Antibody Fv variants against a DUF2795 domain-containing protein

The target was a DUF2795 domain-containing protein, possibly a single domain of it. Its site combined helical surface, strand residues and adjoining loops. Every structure and effect described here was predicted, and none rests on a binding measurement.

Target sequence: MTREVKLNELTALLETATYPLSVETARAEFDDVRLVYADGSEPLATLLTRVNDEQFSSPDEAQSSIYSTIPVEGVGEPGQSEGEG

Starting Fv: VH: QVQLQQSGPRLVRPSQTLSLTCAISGDSISSLLIYWSWIRQSPSRGLEWLGRTSVGGRWSNDYAVSVKSRITVNPDTSRNQFTLQLNSVTPEDTALYYCARSSILLGEESGGGFAYWGQGTLVTVSS VL: QSALTQPASVSGSPGQSITISCTGTSSDVEKIKFVNWYQQHPDKAPKVLLYEDSERPSGVSSRFSGSKSGNTASLTISGLQAEDQADYHCSSFLGSYQRVFGGGTKLTVL

This is the structural model for those sequences.
């Protein structure tokens, strides 16, 4: 069964896991979670394929990494330029 | 307090590019989970969202299908502002243009709504 | 044509209640989520009135309430006052990150 988790509830969800938490383990543990934003939703397991981390040391680190992947990749067109920063 | 201050020309000739700037104070254009939008209003179309930019995580832009081929929204992080460029304008682009701020967090007081707006710029496209 | 349909105008007398509807123009009811409502007085920018279908920002009177059922969101104004005379807009996201507004409703207080 899919669990819908609002983005502002993400910290509480992450605190249910044991740390250090590998990204592979997180994808498996939260494979039933759909994150919900004001403009849409996506499976957390799908989002986690975009993080650069191999593991998270704490719920705060996991949350920061997850927040930094939102929005989904820079796909604005036309006139989009990808930031190199 | 977050404030959005608009600037740019009020008269643009057909086929030219409409360019407007929105300067941000009281917040950073790079704030996570924040989107910076352009919205216009005319008697015939009402309120019409044109596009948005976010630079807090990865830089991304989303554009309304109706203008996607002509619009660019560019952030300028060094000046804490973002711009609208709308190419090849016609008289149908005559409207009151607003910039606005929103967040994608739910459970916050304005949950995805536009709580902060610029003062508006009436742009006339005419020969 | 807007993907969200609102009546062009509604009217009511002081003290009455009125309701403004906002209906998706497709049968994709699940695409209408987290409806926002805006109040706009002449020569002013829209002001957030309701978010997430029915939540009120701080400072918005409890006379304004919202609901959503199926493909239709509703804004209800109770105890109508002269200052409520304004334009009212609904908004929602549709798929593919498209923000849409309804066509707007002019409320006249008689």
């Amino acid at each position: 069964m899919t669990r819908e988790v609002k983005l502002n509830e993400l910290t509480a969800l992450l605190e249910t896991a044991t740390y250090p938490l590998s990204v592979e383990t997180a994808r498996a543990e939260f494979d039933d979670v759909r994150l919900v934003y004001a403009d849409g939703s996506e499976p957390l397991a799908t989002l986690l394929t975009r993080v650069n981390d191999e593991q998270f040391s704490s719920p705060d680190e996991a949350q920061s990494s997850i927040y930094s992947t939102i929005p989904v990749e820079g796909v604005g067109e036309p006139g989009q330029s990808e930031g190199e920063g | 307090q977050v404030q959005l201050q608009q600037s740019g020309p009020r008269l643009v000739r057909p086929s030219q590019t409409l360019s407007l700037t929105c300067a941000i104070s009281g917040d950073s254009i790079s704030s996570l989970l924040i989107y910076w939008s352009w919205i216009r209003q005319s008697p015939s179309r009402g309120l019409e969202w044109l596009g948005r930019t976010s630079v807090g995580g990865r830089w991304s832009n989303d554009y309304a299908v109706s203008v996607k081929s002509r619009i660019t929204v560019n952030p300028d992080t060094s000046r804490n502002q973002f711009t609208l460029q709308l190419n090849s304008v016609t008289p149908e682009d005559t409207a009151l243009y607003y910039c606005a701020r929103s967040s994608i967090l739910l459970g916050e007081e304005s949950g995805g709504g536009f709580a902060y707006w610029g003062q508006g710029t009436l742009v006339t496209v005419s020969s | 044509q807007s993907a969200l349909t609102q009546p062009a105008s509604v009217s009511g007398s002081p003290g009455q209640s009125i309701t403004i509807s906002c209906t998706g123009t497709s049968s994709d009811v699940e695409k209408i989520k987290f409806v926002n409502w805006y109040q706009q007085h002449p020569d002013k920018a829209p002001k957030v009135l309701l978010y997430e279908d029915s939540e009120r920002p701080s400072g918005v009177s409890s006379r304004f309430s919202g609901s959503k059922s199926g493909n239709t969101a509703s804004l209800t104004i109770s105890g109508l006052q002269a200052e409520d005379q304004a334009d009212y807009h609904c908004s929602s996201f549709l798929g593919s990150y498209q923000r849409v507004f309804g066509g707007g409703t002019k409320l006249t207080v008689l």

Numbering is sequential along each chain. Binder residues are marked heavy or light, and unmarked ones belong to the target. Initially, heavy I104, L105 and L106 in CDR-H3 covered K6 to N8 and V36 to A38, heavy L33 lay against L7, Y67 and I70, and salt bridges joined heavy R52 to D39 and light E52 to K6. Each variant was made from, and compared with, the best design so far, called the incumbent.

1. Heavy R52F + W59Y + L106M changed the arginine paired with D39, a tryptophan without steady contact, and the leucine against K6 and V36 to A38. Predicted binding was about the same, so the incumbent stayed. The phenylalanine lost D39 and the methionine lost V36 and N8, while the tyrosine reached V75, E77 and P78. Heavy Y35 and R58 took up D39 in a shifted pose, perhaps compensating.

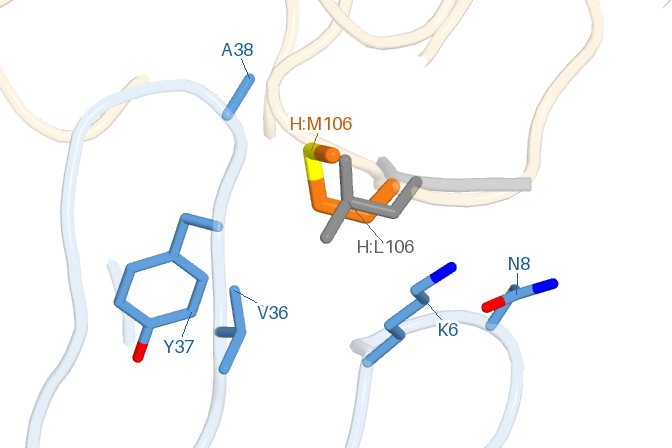
Heavy L106M beside K6, N8 and V36 to A38, with the old side chain gray, the new one orange and target residues blue. Here and below, any dashes link polar atoms that lie close in one sampled model; the text counts only contacts that most of the models share.

2. Heavy G57H + S60R enlarged CDR-H2 residues that grazed S68 and the P71 to V75 loop, respectively. The variant tied with the incumbent in predicted binding and was set aside. Histidine rested on S68, and arginine met V75 and hydrogen-bonded to the V72 backbone, contacts that brought no evident gain.

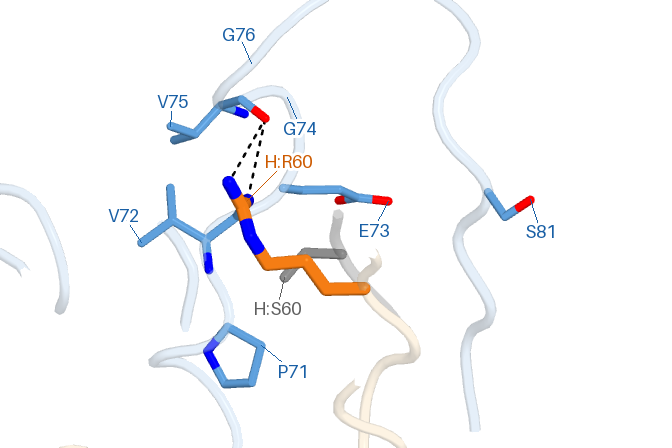
Heavy S60R beside the target stretch from P71 to G76.

3. Heavy L32F + G57D + S103G altered residues in faint contact with Y67, S68 and A38, respectively. This was a far poorer predicted binder and was dropped. No reliable pose emerged to explain why; added bulk, a new negative charge or a looser CDR-H3 could each have contributed.

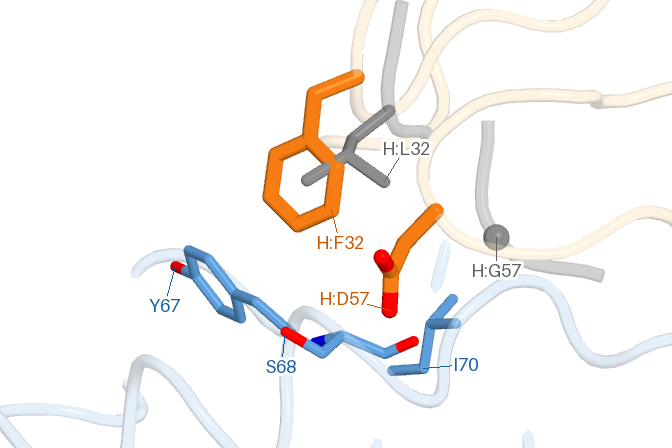
Heavy L32F + G57D with Y67, S68 and I70.

4. Heavy W59S + L106S put serines in place of the unengaged tryptophan and the leucine covering K6 and V36 to A38. Predicted binding held level, and neither was kept. Heavy S106 retained K6 and hydrogen-bonded to the L7 backbone, while light F34 gained A38, possibly offsetting the lost hydrophobic packing.

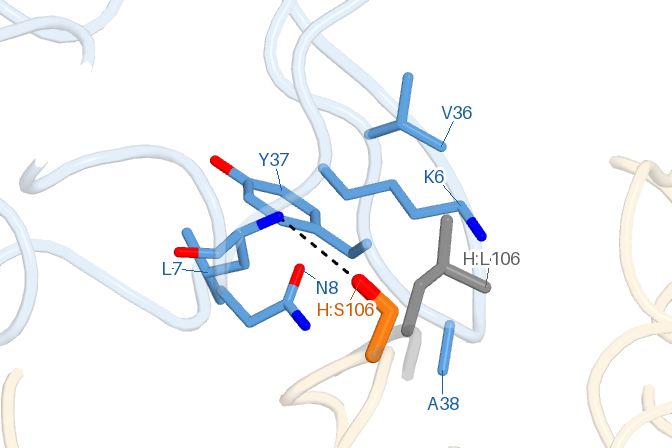
Heavy L106S with K6 to N8 and V36 to A38.

5. Heavy R58K + G107H and light F93Q changed an arginine brushing P71 and E73, a glycine brushing N8, and a ring lying on D39. Together they were predicted to diminish binding and were discarded. The complex could not be placed with confidence, leaving the cause open.

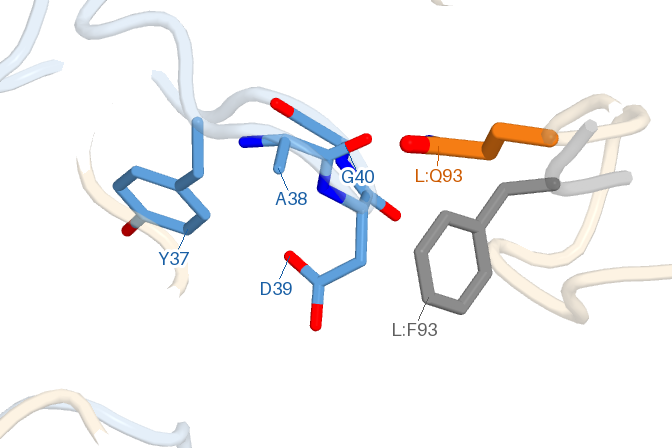
Light F93Q with Y37 to G40, the variant laid onto the earlier design's pose.

6. Light F34R + F93W replaced the phenylalanines on V36 and D39. With little change in predicted binding, the incumbent remained. Arginine touched A38 and hydrogen-bonded to the Y37 backbone; tryptophan covered D39 and G40 and bonded to the D39 backbone. Such bonds may only have repaid the cost of displacing water.

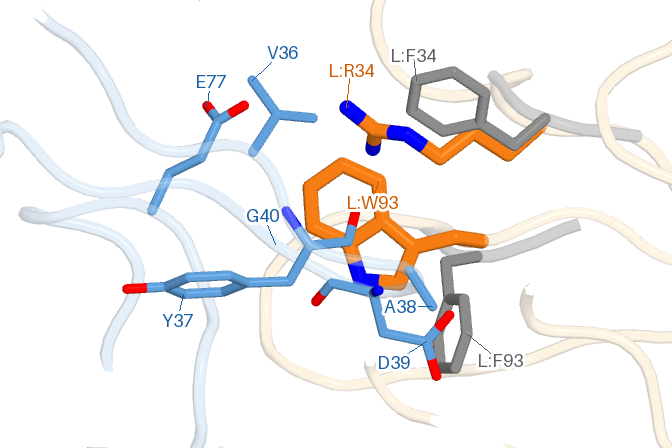
Light F34R + F93W with V36 to G40, the old binder laid onto the new pose.

7. Heavy S54R + L105P changed the serine on P71 and the leucine on L7 and N8. The result, a poorer predicted binder, was not kept. Its pose was uncertain, but proline may have distorted CDR-H3, or arginine may have suited the nonpolar P71 ring badly.

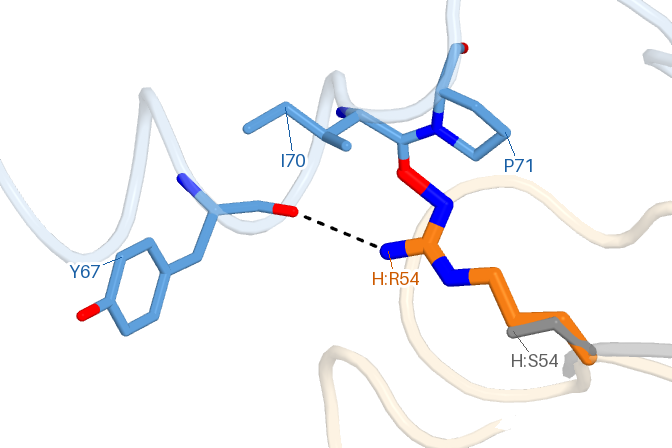
Heavy S54R with Y67, I70 and P71.

8. Light F34I + F93Y again replaced the rings contacting V36 and D39. Predicted binding was essentially unchanged, and both phenylalanines stayed. Isoleucine made no lasting contact, whereas tyrosine spread over A38, D39 and G40, so loss and gain may have cancelled.

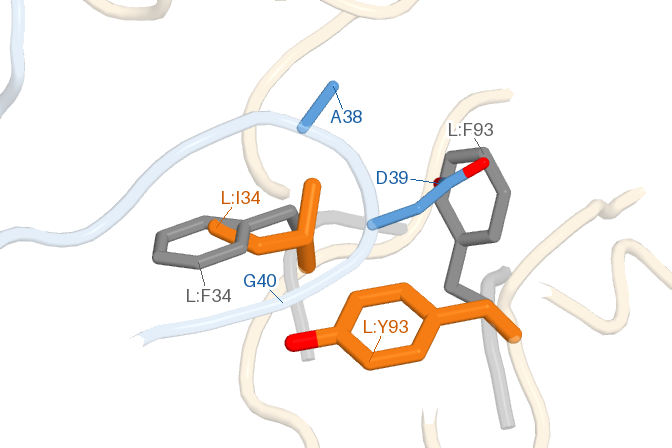
Light F34I + F93Y with A38, D39 and G40, the old binder laid onto the new pose.

9. Heavy R52Y + G107I replaced the salt-bridge partner of D39 and the glycine near N8. The pair was predicted to diminish binding and was rejected, with no dependable pose. Variant 1 had tolerated losing that arginine, while variant 5 had also enlarged this glycine, so crowding at heavy 107 was a plausible but unproven cause.

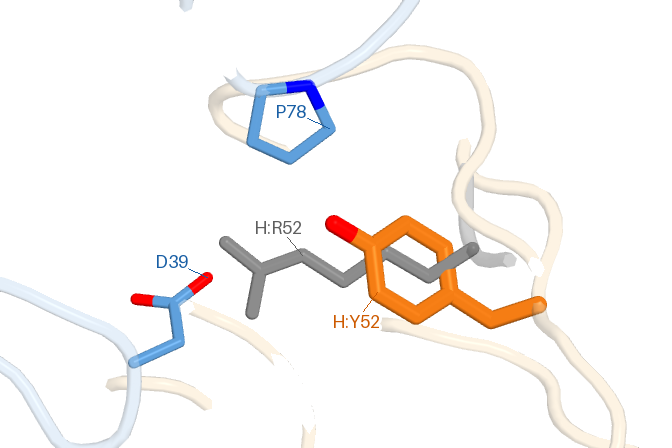
Heavy R52Y with D39 and P78.

10. Heavy S54L + I104L changed the serine on P71 and the isoleucine against Y37 and I70. This was a better predicted binder and became the incumbent. Heavy L104 gave up I70 but kept Y37 and its backbone hydrogen bond with A38, and heavy Y35 gained a hydrogen bond to D39. Heavy L54 probably offered P71 a better nonpolar partner, although neither mutation was tested alone.

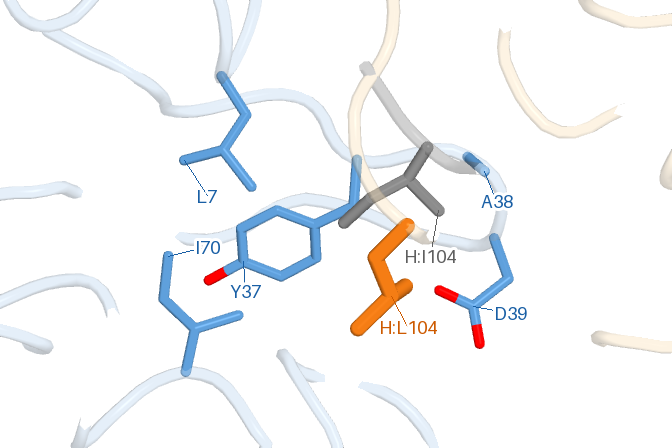
Heavy I104L with L7, Y37 to D39 and I70.

11. Heavy V55L + G57R and light Y97R changed a valine without steady contact, the glycine grazing S68, and a tyrosine on D39 and G76. Predicted binding scarcely moved, and the incumbent stood. Heavy R57 hydrogen-bonded to T69 and the backbones of R50 and S68, and light R97 formed a salt bridge with D39. These contacts did not explain the flat result.

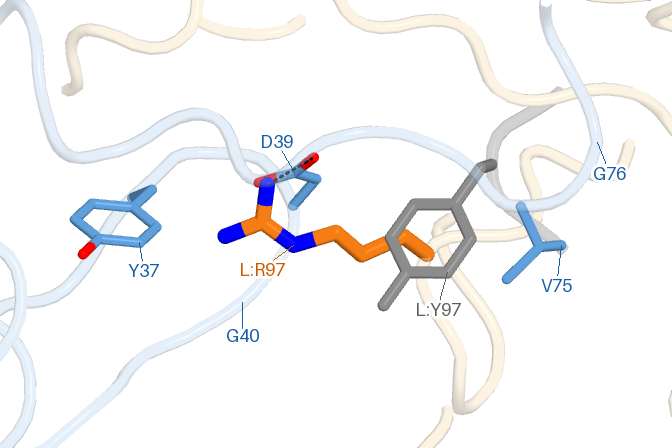
Light Y97R with Y37, D39, G40, V75 and G76.

12. Heavy L33I and light G95E + Y97R altered the leucine then on Y67 and I70, an unengaged glycine, and the tyrosine on D39 and G76. They were predicted to boost binding greatly, and all were carried forward. Heavy I33 reached L7 as well as Y67 and I70, suggesting that its branching fitted this hydrophobic patch. Heavy L104 gained D39 and heavy L105 gained N8, while heavy Y35 lost D39. Light E95 had no steady partner and light R97 only skimmed P71, E73 and V75, but this variant could not apportion the credit.

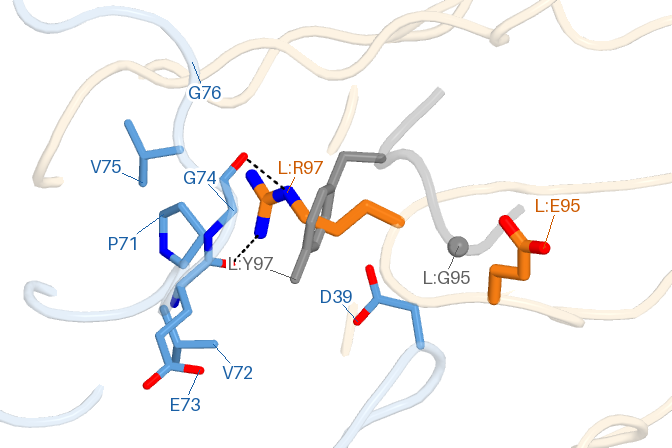
Light G95E + Y97R with D39 and P71 to G76.

13. Heavy I33L + G57R + S110P changed the isoleucine on L7, Y67 and I70, the glycine near S68, and a serine lacking stable contact. The variant was a poorer predicted binder and was dropped. Leucine kept the same partners, arginine lay on S68, and proline stayed unengaged. The contacts offered no clear cause; a subtler misfit or a stiffened CDR-H3 was possible.

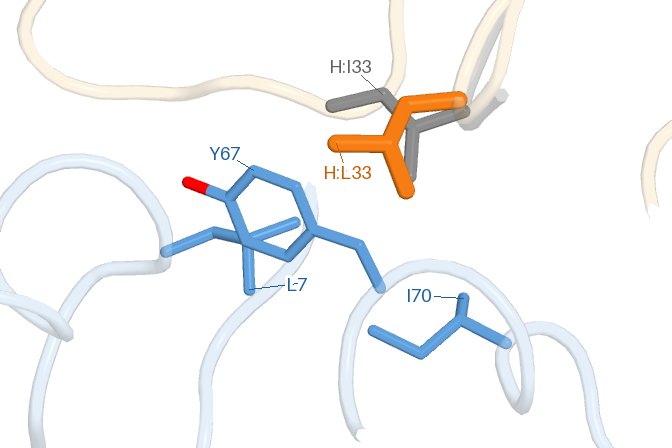
Heavy I33L with L7, Y67 and I70.

14. Heavy I33L + V55L + G57R changed the same isoleucine and glycine, along with the unengaged valine. This combination was predicted to diminish binding, leaving the incumbent in place. Arginine bonded to the R50 and S68 backbones, but heavy L33 lost L7, heavy L32 lost Y67 and heavy L105 lost its packing on N8. Looser helix packing may have outweighed the new bonds.

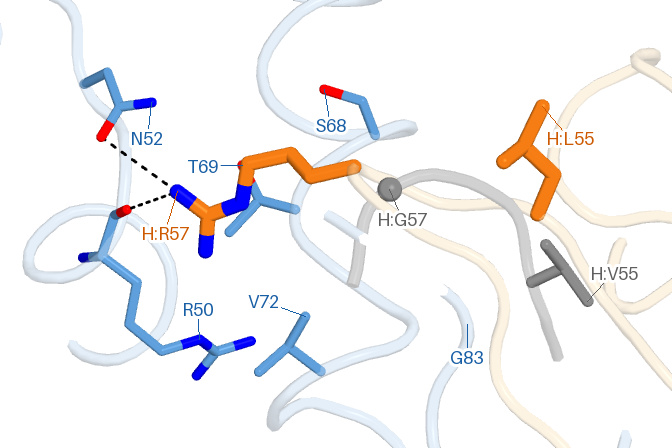
Heavy V55L + G57R with R50, N52, S68, T69 and V72.

15. Heavy G56M + R58N + W59N replaced a glycine grazing I70, an arginine grazing S68 and P71, and the tryptophan now resting on Q80 and S81. A poorer predicted binder resulted and was set aside. Methionine met S68, but neither asparagine held the target, so the shorter side chains may have surrendered useful surface.

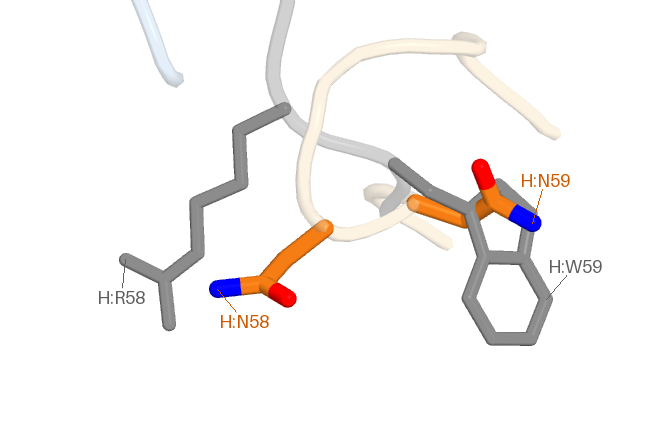
Heavy R58N + W59N, the old binder laid onto the new pose, with no target residue near enough to draw.

16. Heavy V55L + G57R changed the unengaged valine and the glycine beside S68. The pair was predicted to boost binding and was adopted. Leucine only brushed P71, whereas arginine lay against N52 and hydrogen-bonded to T69 and the R50 and S68 backbones, a plausible source of the gain, though the two were never separated. Variant 14 differed only by heavy I33L, which isolated a predicted preference for isoleucine there.

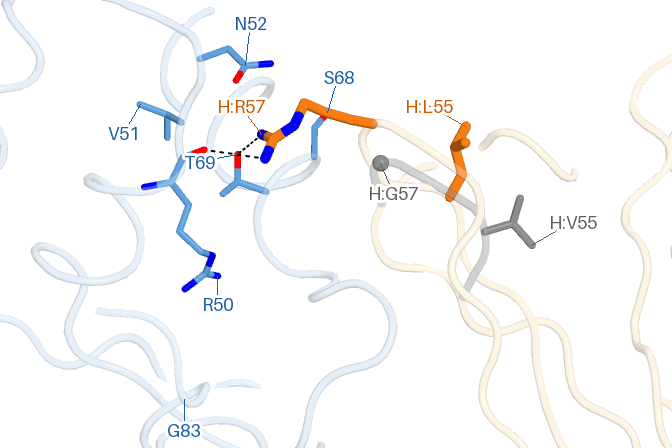
Heavy V55L + G57R with R50, V51, N52, S68 and T69.

Variant 16 was the best overall and a far better predicted binder than the start, with a confidently modelled interface. It carried heavy L33I + S54L + V55L + G57R + I104L and light G95E + Y97R.

Final Fv: VH: QVQLQQSGPRLVRPSQTLSLTCAISGDSISSLIIYWSWIRQSPSRGLEWLGRTLLGRRWSNDYAVSVKSRITVNPDTSRNQFTLQLNSVTPEDTALYYCARSSLLLGEESGGGFAYWGQGTLVTVSS VL: QSALTQPASVSGSPGQSITISCTGTSSDVEKIKFVNWYQQHPDKAPKVLLYEDSERPSGVSSRFSGSKSGNTASLTISGLQAEDQADYHCSSFLESRQRVFGGGTKLTVL

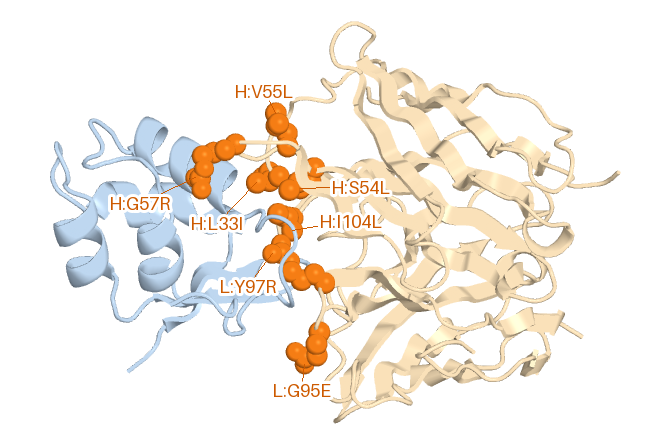
The whole final complex, with the target pale blue, the binder pale orange and side chains that differ from the start as orange spheres.

The predictions favored a hydrophobic center: isoleucine rather than leucine at heavy 33 against L7 and Y67, leucine at heavy 54 on P71, and leucines at heavy 104 to 106 across K6 to N8 and V36 to A38. Polar contacts surrounded it. Heavy R57, introduced with heavy L55, linked R50, N52, S68 and T69, though that pair accompanied a gain only when heavy I33 was present. In the final model, heavy Y35 and light R97 held D39, and light E52 paired with K6. Light E95 sat near the like-charged E77, so its own value remained uncertain.

Heavy 106 and light 34 and 93 accepted some alternatives without predicted benefit. Beyond leucine at heavy 33, the predictions disfavored combinations that enlarged heavy G107, put proline into CDR-H3, joined heavy L32F + G57D + S103G, or shortened heavy R58 and W59 to asparagine, although no single mutation in those sets was shown to be responsible.